# Designing a minibinder for methylated-DNA--protein-cysteine methyltransferase

The target is methylated-DNA--protein-cysteine methyltransferase: MDKVISYQYYKCPVGELIIGAYDGQLCICDWRYRKMRSTVDKRIMTLLKAEMVEEDSPVIAKCITQLEGYFARSLKEFDLPLLMVGSAFQQSVWEALVAVPYGRTVSYLELARQLENEGAIRAVASANGANALAIIVPCHRIIGSDGDLTGYAGGLPAKKKLLELEGMSRQTQLF

The starting binder is: DPPEIEERIGRFRIKRRPLEGGRVIVRVIHKDPDGLLPRVIHVVPERDLPRALRAIRRAVRRALQ

Predicted complex (target, then binder):
């Protein structure tokens, strides 16, 4: 019996996400409307040897609940099993991204240095753009060395809004 | 690289290391060195680590049956 990738759509304040799970693990949380939608989906379906089926899953429901908390500024850290579907290099970039704290940014160069591969800035940018777990693996937190937002799969307005959301703390607002 | 703590349950390795901000990254890795399976990653606050590890260990043991 072949396993499937269960998926649902979720509208958030800054766009619409497709949220997918395989074997109880989150493998997709990504902008429904983006360049390379089919390329990213094909990679995941091919590597997992699975079709995508629109149906509910407990981990999708948990992801949506946590996203609601994130956009309400009541949750800063996600607690979800993340299935990173990609090459070993892509996984190393995404693992480094997940370490970038809420409200912080890194440059492509800084991330390449963390991977001990300064010559790989273009490859780091490519892996960042191939991230299928938006927000949770925080590809919006990577920017140009000069502070330029450069690009984002969900569009620059969404990236700006995510960074603005994370730049305010509830503690600062209260006092 | 920062020091990692590792435990093994069957063919699975559970590696963890601290991150900034009082978080811990936990990686569940299949031992098969030729495997192409994606890694499963959890990021949890340090105070929740014991509970998270218990749940991860249960899931790994279930996968071994």
């Amino acid at each position: 019996m072949d396993k499937v990738i269960s998926y649902q759509y979720y509208k958030c304040p800054v766009g619409e996400l497709i949220i997918g799970a395989y074997d109880g693990q989150l493998c997709i949380c990504d902008w429904r409307y983006r360049k390379m939608r089919s390329t990213v989906d094909k990679r995941i379906m091919t590597l997992l040897k699975a079709e995508m089926v629109e149906e509910d899953s407990p981990v999708i429901a948990k992801c949506i609940t946590q996203l609601e908390g994130y956009f309400a500024r009541s949750l800063k850290e996600f607690d979800l099993p993340l299935l990173m579907v990609g090459s070993a290099f892509q996984q190393s970039v995404w693992e480094a991204l997940v370490a970038v704290p809420y409200g912080r940014t890194v440059s492509y160069l800084e991330l390449a240095r963390q991977l001990e591969n300064e010559g790989a800035i273009r490859a780091v940018a490519s892996a960042n753009g191939a991230n299928a777990l938006a927000i949770i693996v925080p590809c919006h937190r990577i920017i140009g060395s000069d502070g330029d937002l450069t690009g984002y799969a969900g569009g620059l307005p969404a990236k700006k809004k995510l960074l603005e959301l994370e730049g305010m703390s509830r503690q600062t607002q209260l006092f | 690289d920062p020091p990692e703590i590792e435990e093994r349950i069957g063919r699975f390795r559970i590696k963890r290391r601290p991150l900034e901000g009082g978080r811990v990254i936990v990686r569940v890795i299949h031992k098969d060195p030729d495997g192409l399976l994606p890694r499963v990653i959890h990021v949890v606050p340090e105070r929740d680590l014991p509970r998270a590890l218990r749940a991860i260990r249960r899931a790994v043991r279930r996968a071994l049956q």

Every structure and change in binding described here is a computed prediction rather than a measurement.

## 1. L19Y/E20Q

In the binder's second strand, Leu19 rests on target Ala99, while Glu20 touches target Pro101 and forms a salt bridge with Arg104. How does L19Y/E20Q affect binding strength?

Predicted strength falls sharply, and no reliable binding arrangement emerges. Either the bulkier tyrosine or the lost charge could be responsible.

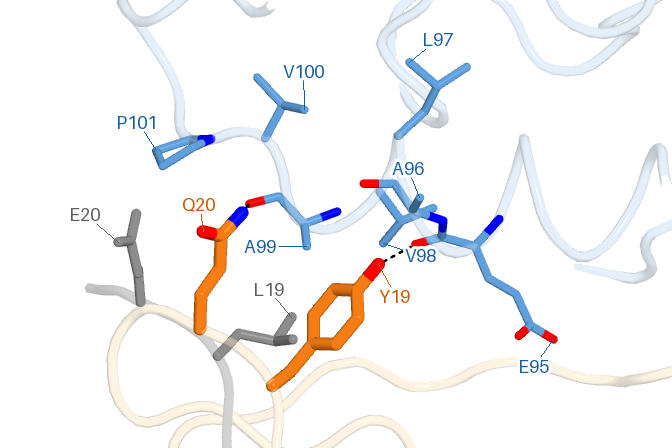
L19Y/E20Q near target Ala99 and Pro101, with old side chains gray, new ones orange and target residues blue. Dashes in these pictures mark polar contacts in a single prediction; the description keeps to bonds found in a majority of the models.

## 2. R23E

Binder Arg23, in the third strand, pairs with target Glu77 and hydrogen-bonds to the backbone of Ala99. Which binds more strongly, R23E or the working design?

The working design is predicted to be far stronger, and the variant cannot be placed with confidence. Reversing the charge probably turns attraction to target Glu77 into repulsion.

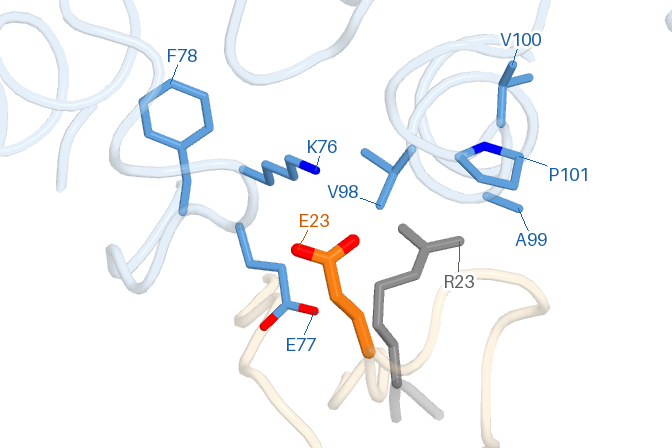
R23E near target Glu77 and Ala99.

## 3. E20Y/R23M

Binder Glu20 and Arg23 form salt bridges with target Arg104 and Glu77, respectively. What does E20Y/R23M mean for target engagement?

Engagement is expected to weaken. Tyr20 hydrogen-bonds to target Glu77 and the Val100 backbone, and Met23 still touches Glu77, but these contacts apparently cannot make up for the lost charge pairs.

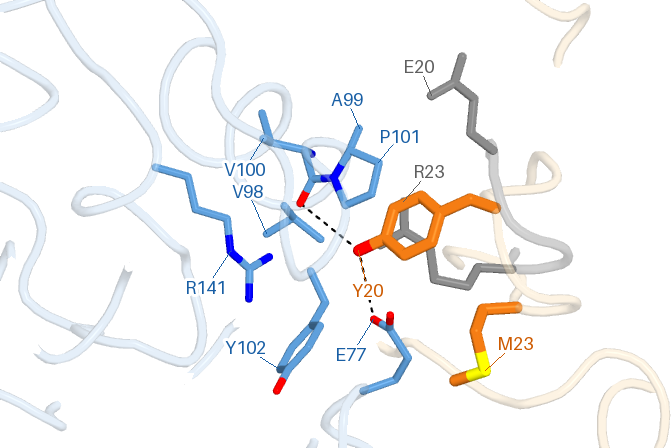
E20Y/R23M near target Glu77, Val100 and Pro101.

## 4. E20W/R23I/V43R

Here the same charged residues change along with binder Val43, which sits in the fourth strand against target Val98. Does E20W/R23I/V43R enhance binding?

No, predicted binding is greatly diminished, with no trustworthy pose. Removing the salt bridges and putting a charge beside a nonpolar residue may both contribute.

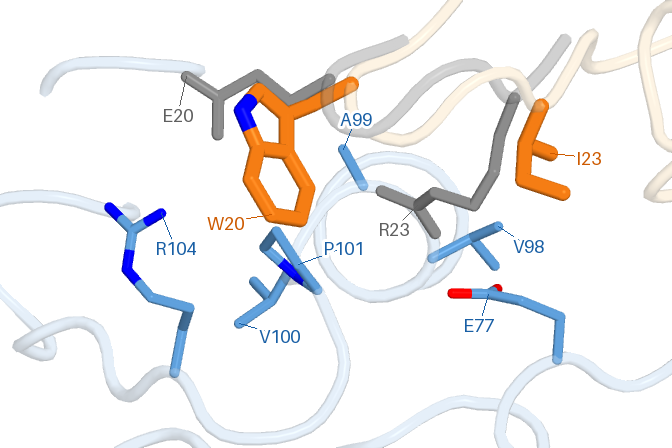
E20W/R23I near target Glu77, Pro101 and Arg104.

## 5. R39H/V40Y

In the fourth strand, binder Arg39 bonds backbone to backbone with target Met84, hydrogen-bonds to Gln91 and pairs with Glu95. Binder Val40 touches target Gln25. Is R39H/V40Y deleterious?

Yes, it is predicted to be. His39 trades the salt bridge for a hydrogen bond, and Tyr40 adds contact with target Pro81. Binder Asp48 also comes near target Asp79, a possible repulsion, though neither replacement can be singled out.

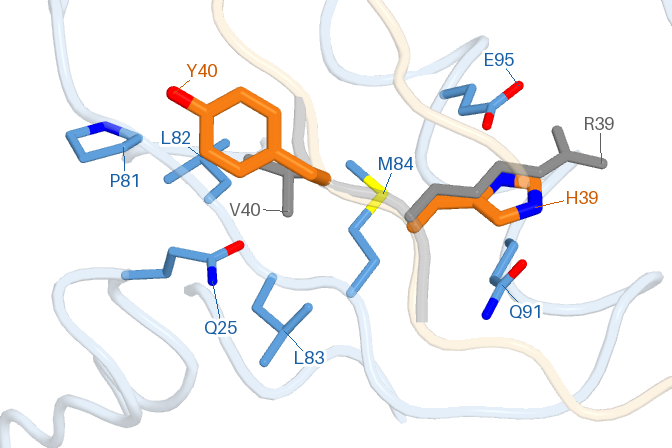
R39H/V40Y near target Gln25, Pro81, Gln91 and Glu95.

## 6. R23E/R39I/I41P

Binder Arg23 and Arg39 pair with target Glu77 and Glu95. Binder Ile41 bonds backbone to backbone with target Leu82 and lies against Met84 and Glu95. Does R23E/R39I/I41P strengthen binding?

No, modelled binding gets much weaker, and the placement is uncertain. R23E alone could account for this, and proline, lacking a backbone NH, may also disrupt strand pairing.

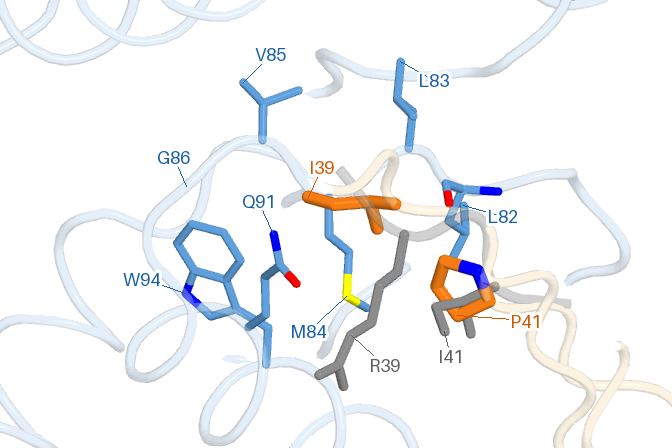
R39I/I41P laid onto the earlier design's pose, near target Leu82, Met84 and Gln91.

## 7. I25E

Binder Ile25, in the third strand, only grazes target Val98. What is the impact of I25E?

Computed binding strength drops steeply, leaving no dependable pose. So slight a contact hardly explains the loss, but glutamate may be repelled by nearby target Glu95 or be costly to bury.

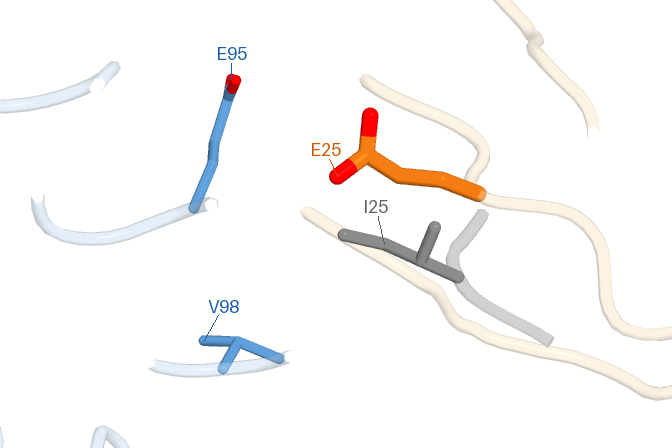
I25E near target Glu95 and Val98.

## 8. R39V

Binder Arg39 reaches target Gln91 and Glu95 while its backbone bonds to Met84. Which ranks higher, R39V or the working design?

Neither; their predicted binding looks about equal. Val39 gives up the salt bridge and the hydrogen bond to target Gln91, yet still touches Gln91 and keeps the backbone bond. Valine suits strands, and strand pairing may matter more here than charge.

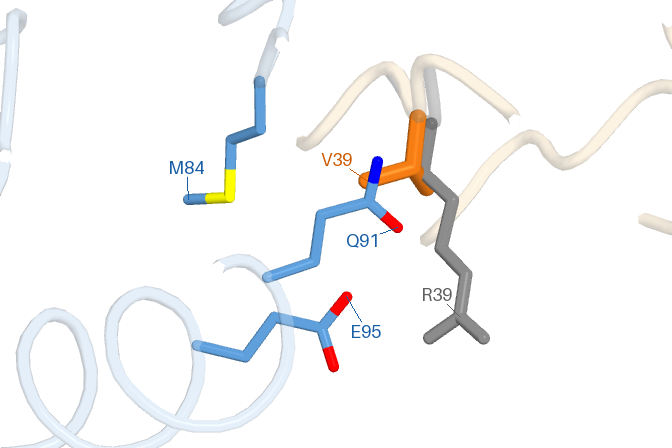
R39V near target Met84, Gln91 and Glu95.

## 9. R16H/I41V

Binder Arg16, in the second strand, has no lasting target contact, whereas Ile41 meets target Leu82, Met84 and Glu95. What follows for engagement from R16H/I41V?

Stronger engagement is predicted, and this becomes the working design. Val41 keeps those contacts and His16 gains none, while binder His42 now hydrogen-bonds to target Asp79 and the Leu80 backbone. The smaller valine may let the strand settle better, although either replacement could contribute.

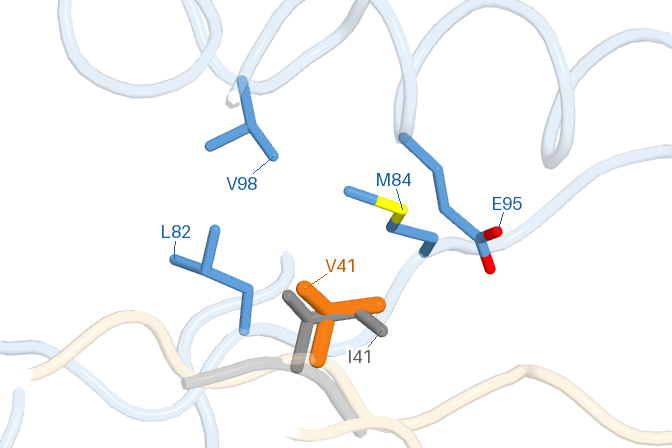
I41V near target Leu82, Met84 and Glu95.

## 10. E20K

Binder Glu20 lies against target Pro101 and pairs with Arg104. Is binding enhanced by E20K?

No, it is diminished in the prediction. Lys20 makes no stable target contact, and binder His42 loses its new hydrogen bonds. The positive target Arg104 probably favors an acidic partner.

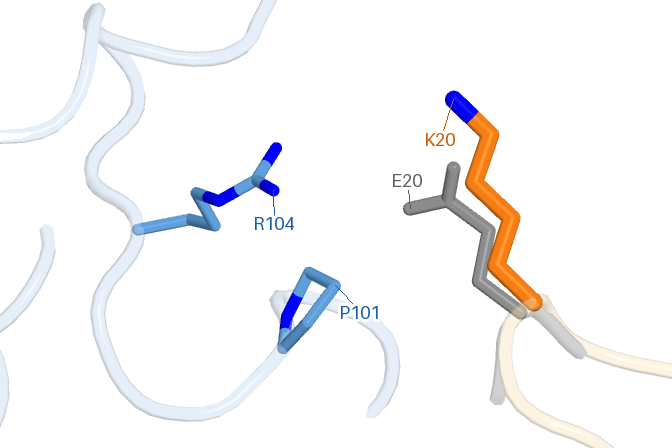
E20K near target Pro101 and Arg104.

## 11. E20K/H42R

Binder Glu20 pairs with target Arg104, while binder His42 hydrogen-bonds to target Asp79 and Leu80 and touches Pro81. Does E20K/H42R harm binding?

Yes, predicted binding suffers. Lys20 again finds no partner. Arg42 forms a salt bridge with target Asp79 but approaches the positive Lys62, and binder Arg51 loses its own bridge to Asp79, so the new pairing may bring little net gain.

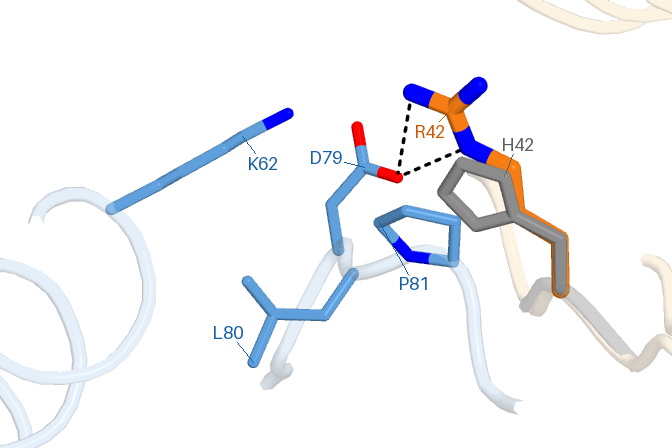
H42R near target Lys62, Asp79 and Leu80.

## 12. R27S

Binder Arg27, in the third strand, lies against target Glu95 and forms a salt bridge with it. Does R27S strengthen binding?

Yes, predicted binding strengthens greatly, and the replacement joins the working design. Ser27 hydrogen-bonds to target Glu95, and binder Ile25 settles against target Val98. A small polar side chain may relieve crowding while still satisfying the glutamate.

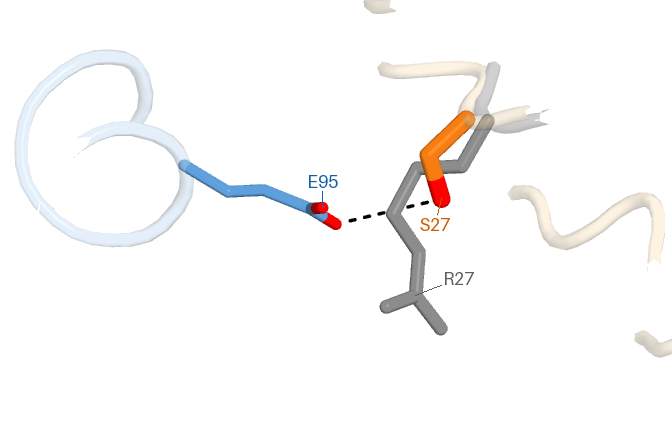
R27S beside target Glu95.

## 13. S27R/P38I/R39P

Binder Ser27 hydrogen-bonds to target Glu95. In the binder's fourth strand, Pro38 touches target Leu83 and Val85, and Arg39 engages target Met84, Gln91 and Glu95. How does S27R/P38I/R39P change binding strength?

Computed strength decreases. Ile38 keeps the packing and Pro39 the backbone bond, while the salt bridge to target Glu95 passes to Arg27. Binder Ile25 leaves target Val98. Undoing R27S is a plausible cause, though it is not isolated here.

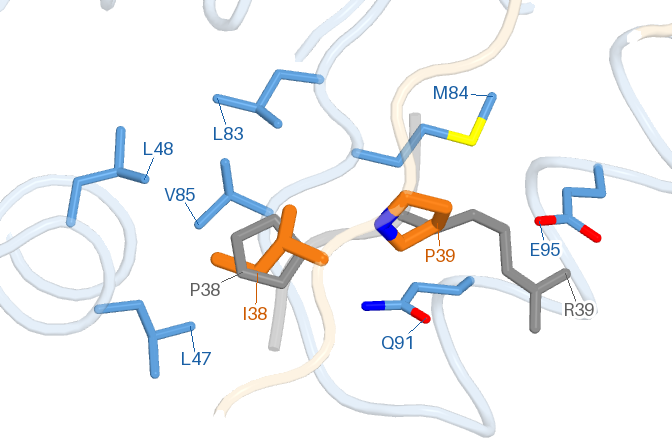
P38I/R39P near target Leu83, Met84, Val85 and Gln91.

## 14. G21R/P38M/V40T

Binder Gly21 sits in a loop without a regular target partner. Binder Pro38 touches target Leu83 and Val85, and binder Val40 touches target Gln25. Which binds more strongly, G21R/P38M/V40T or the working design?

The variant is predicted to be stronger and becomes the working design. Arg21 reaches target Pro101 and the Tyr102 backbone, despite the like charge of Arg104 nearby. Met38 lies against target Leu48 and Leu83, and Thr40 hydrogen-bonds to target Gln25 and touches Pro81. Any of these could contribute.

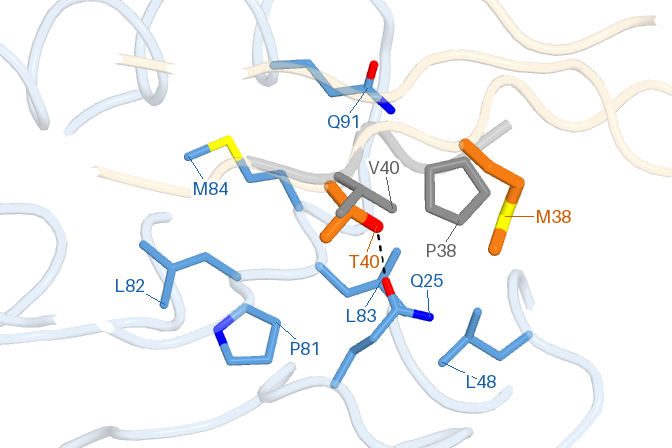
P38M/V40T near target Gln25, Leu48, Pro81 and Leu83.

## 15. H42M

Binder His42 now touches only target Pro81. What would H42M do to engagement?

Little change is expected, and His42 stays. Met42 rests on target Leu80 instead, and binder Ile25 takes over from Val43 against target Val98, which looks like an even exchange of packing.

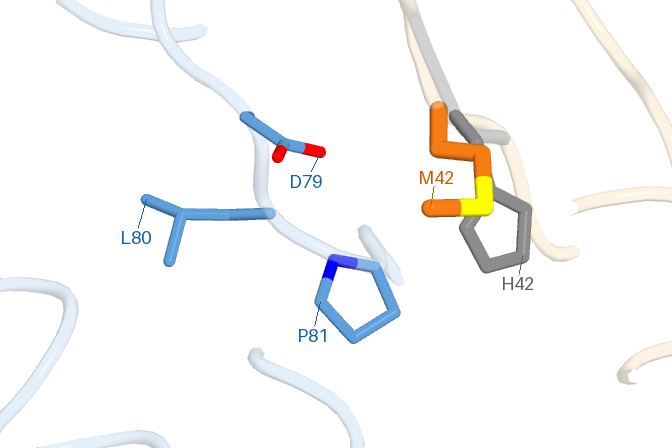
H42M near target Asp79, Leu80 and Pro81.

## 16. T40Y

Binder Thr40 hydrogen-bonds to target Gln25 and touches Pro81. Does T40Y enhance binding?

No, modelled binding is essentially unaltered, so Thr40 stays. Tyr40 lies against target Gln25 and Leu83, and binder Arg21 gains a salt bridge with target Glu77. These may offset the lost hydrogen bond and the contacts lost around target Pro101.

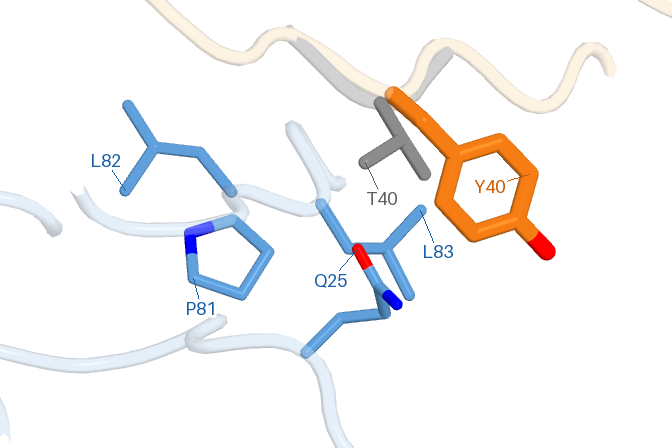
T40Y near target Gln25, Pro81 and Leu83.

## 17. R23E/R39V

Binder Arg23 holds target Glu77, Ala99 and Pro101, while binder Arg39 meets target Met84, Gln91 and Glu95. Is R23E/R39V deleterious?

Yes, severely so in the prediction. The binder adopts a different pose, with Glu23 disengaged and the Val39 backbone bonded to target Leu82 instead of Met84. Since R39V was neutral in an earlier design, the charge reversal is the likelier cause.

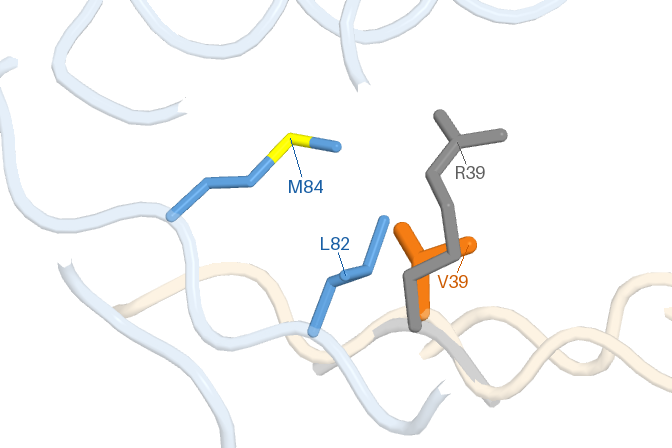
R39V near target Leu82 and Met84, with the old binder laid onto the new pose.

## 18. R23D/L37V

Binder Arg23 pairs with target Glu77. Binder Leu37, in the fourth strand, touches target Ala88 and Gln91 and bonds to the latter through its backbone. Does R23D/L37V strengthen binding?

No, predicted binding gets weaker. Asp23 puts a negative charge near target Glu77, and Val37 keeps the hydrogen bond but loses the packing. Repulsion and shorter reach may both matter.

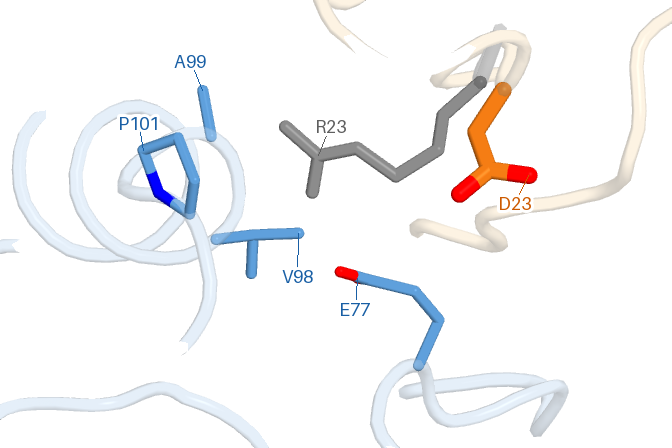
R23D near target Glu77, Ala99 and Pro101.

## 19. L19F/R21A/L37K

Binder Leu19 touches target Ala99, binder Arg21 meets target Pro101 and Tyr102, and binder Leu37 lies against target Ala88 and Gln91. What impact does L19F/R21A/L37K have?

Predicted binding strength decreases greatly. Phe19 keeps its contact, but Ala21 has none and Lys37 retains only its backbone hydrogen bond. Binder Arg23 also lets go of target Ala99 and Pro101. Losses at both ends of the interface probably add up.

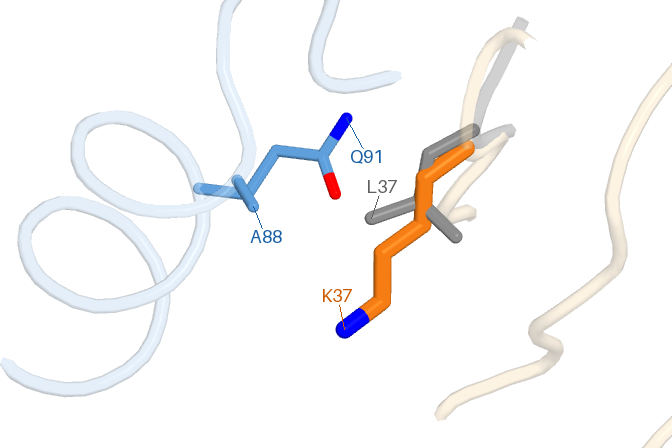
L37K near target Ala88 and Gln91.

## What this target wants from a binder

The best design, variant 14, carries R16H/G21R/R27S/P38M/V40T/I41V and is predicted to bind far more strongly than the start, with a confidently modelled interface.

Its sequence is: DPPEIEERIGRFRIKHRPLERGRVIVSVIHKDPDGLLMRTVHVVPERDLPRALRAIRRAVRRALQ

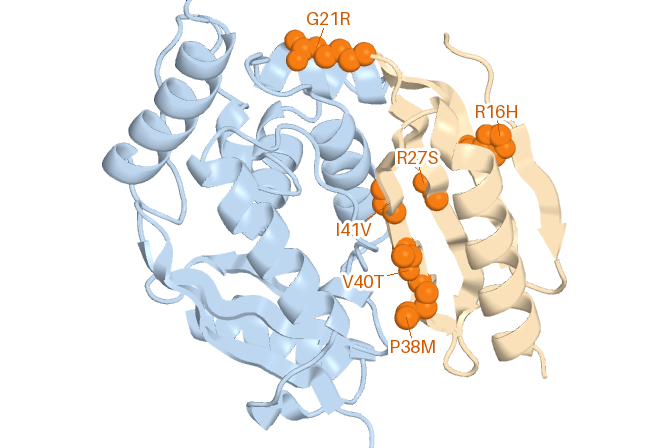
The final complex, with the target pale blue, the binder pale orange and side chains that differ from the start as orange spheres.

The predictions favor a binder strand whose positions 39 and 41 pair with the backbone of target Met84 and Leu82. Valine fits at 41, and arginine and valine performed alike at 39 in the starting design. Nonpolar binder residues surround this pairing: Leu37 on target Ala88, Met38 on target Leu48 and Leu83, and Val43 on target Val98. Binder position 40 accepts threonine or tyrosine, and 42 histidine or methionine.

They also favor matched charges, with binder Arg23 facing target Glu77 and binder Glu20 facing target Arg104. At binder position 27, however, a small serine beside target Glu95 outperforms a salt-bridging arginine, the only gain traced to a single replacement. Binder Arg21 extends the interface to target Tyr102, though its benefit is not isolated.

The predictions disfavor acids at binder positions 23 and 25, lysine at 20 and arginine at 27. Prolines at 39 or 41 and replacements of Leu19, Leu37 or Val43 also warrant caution, although they appear only alongside other changes.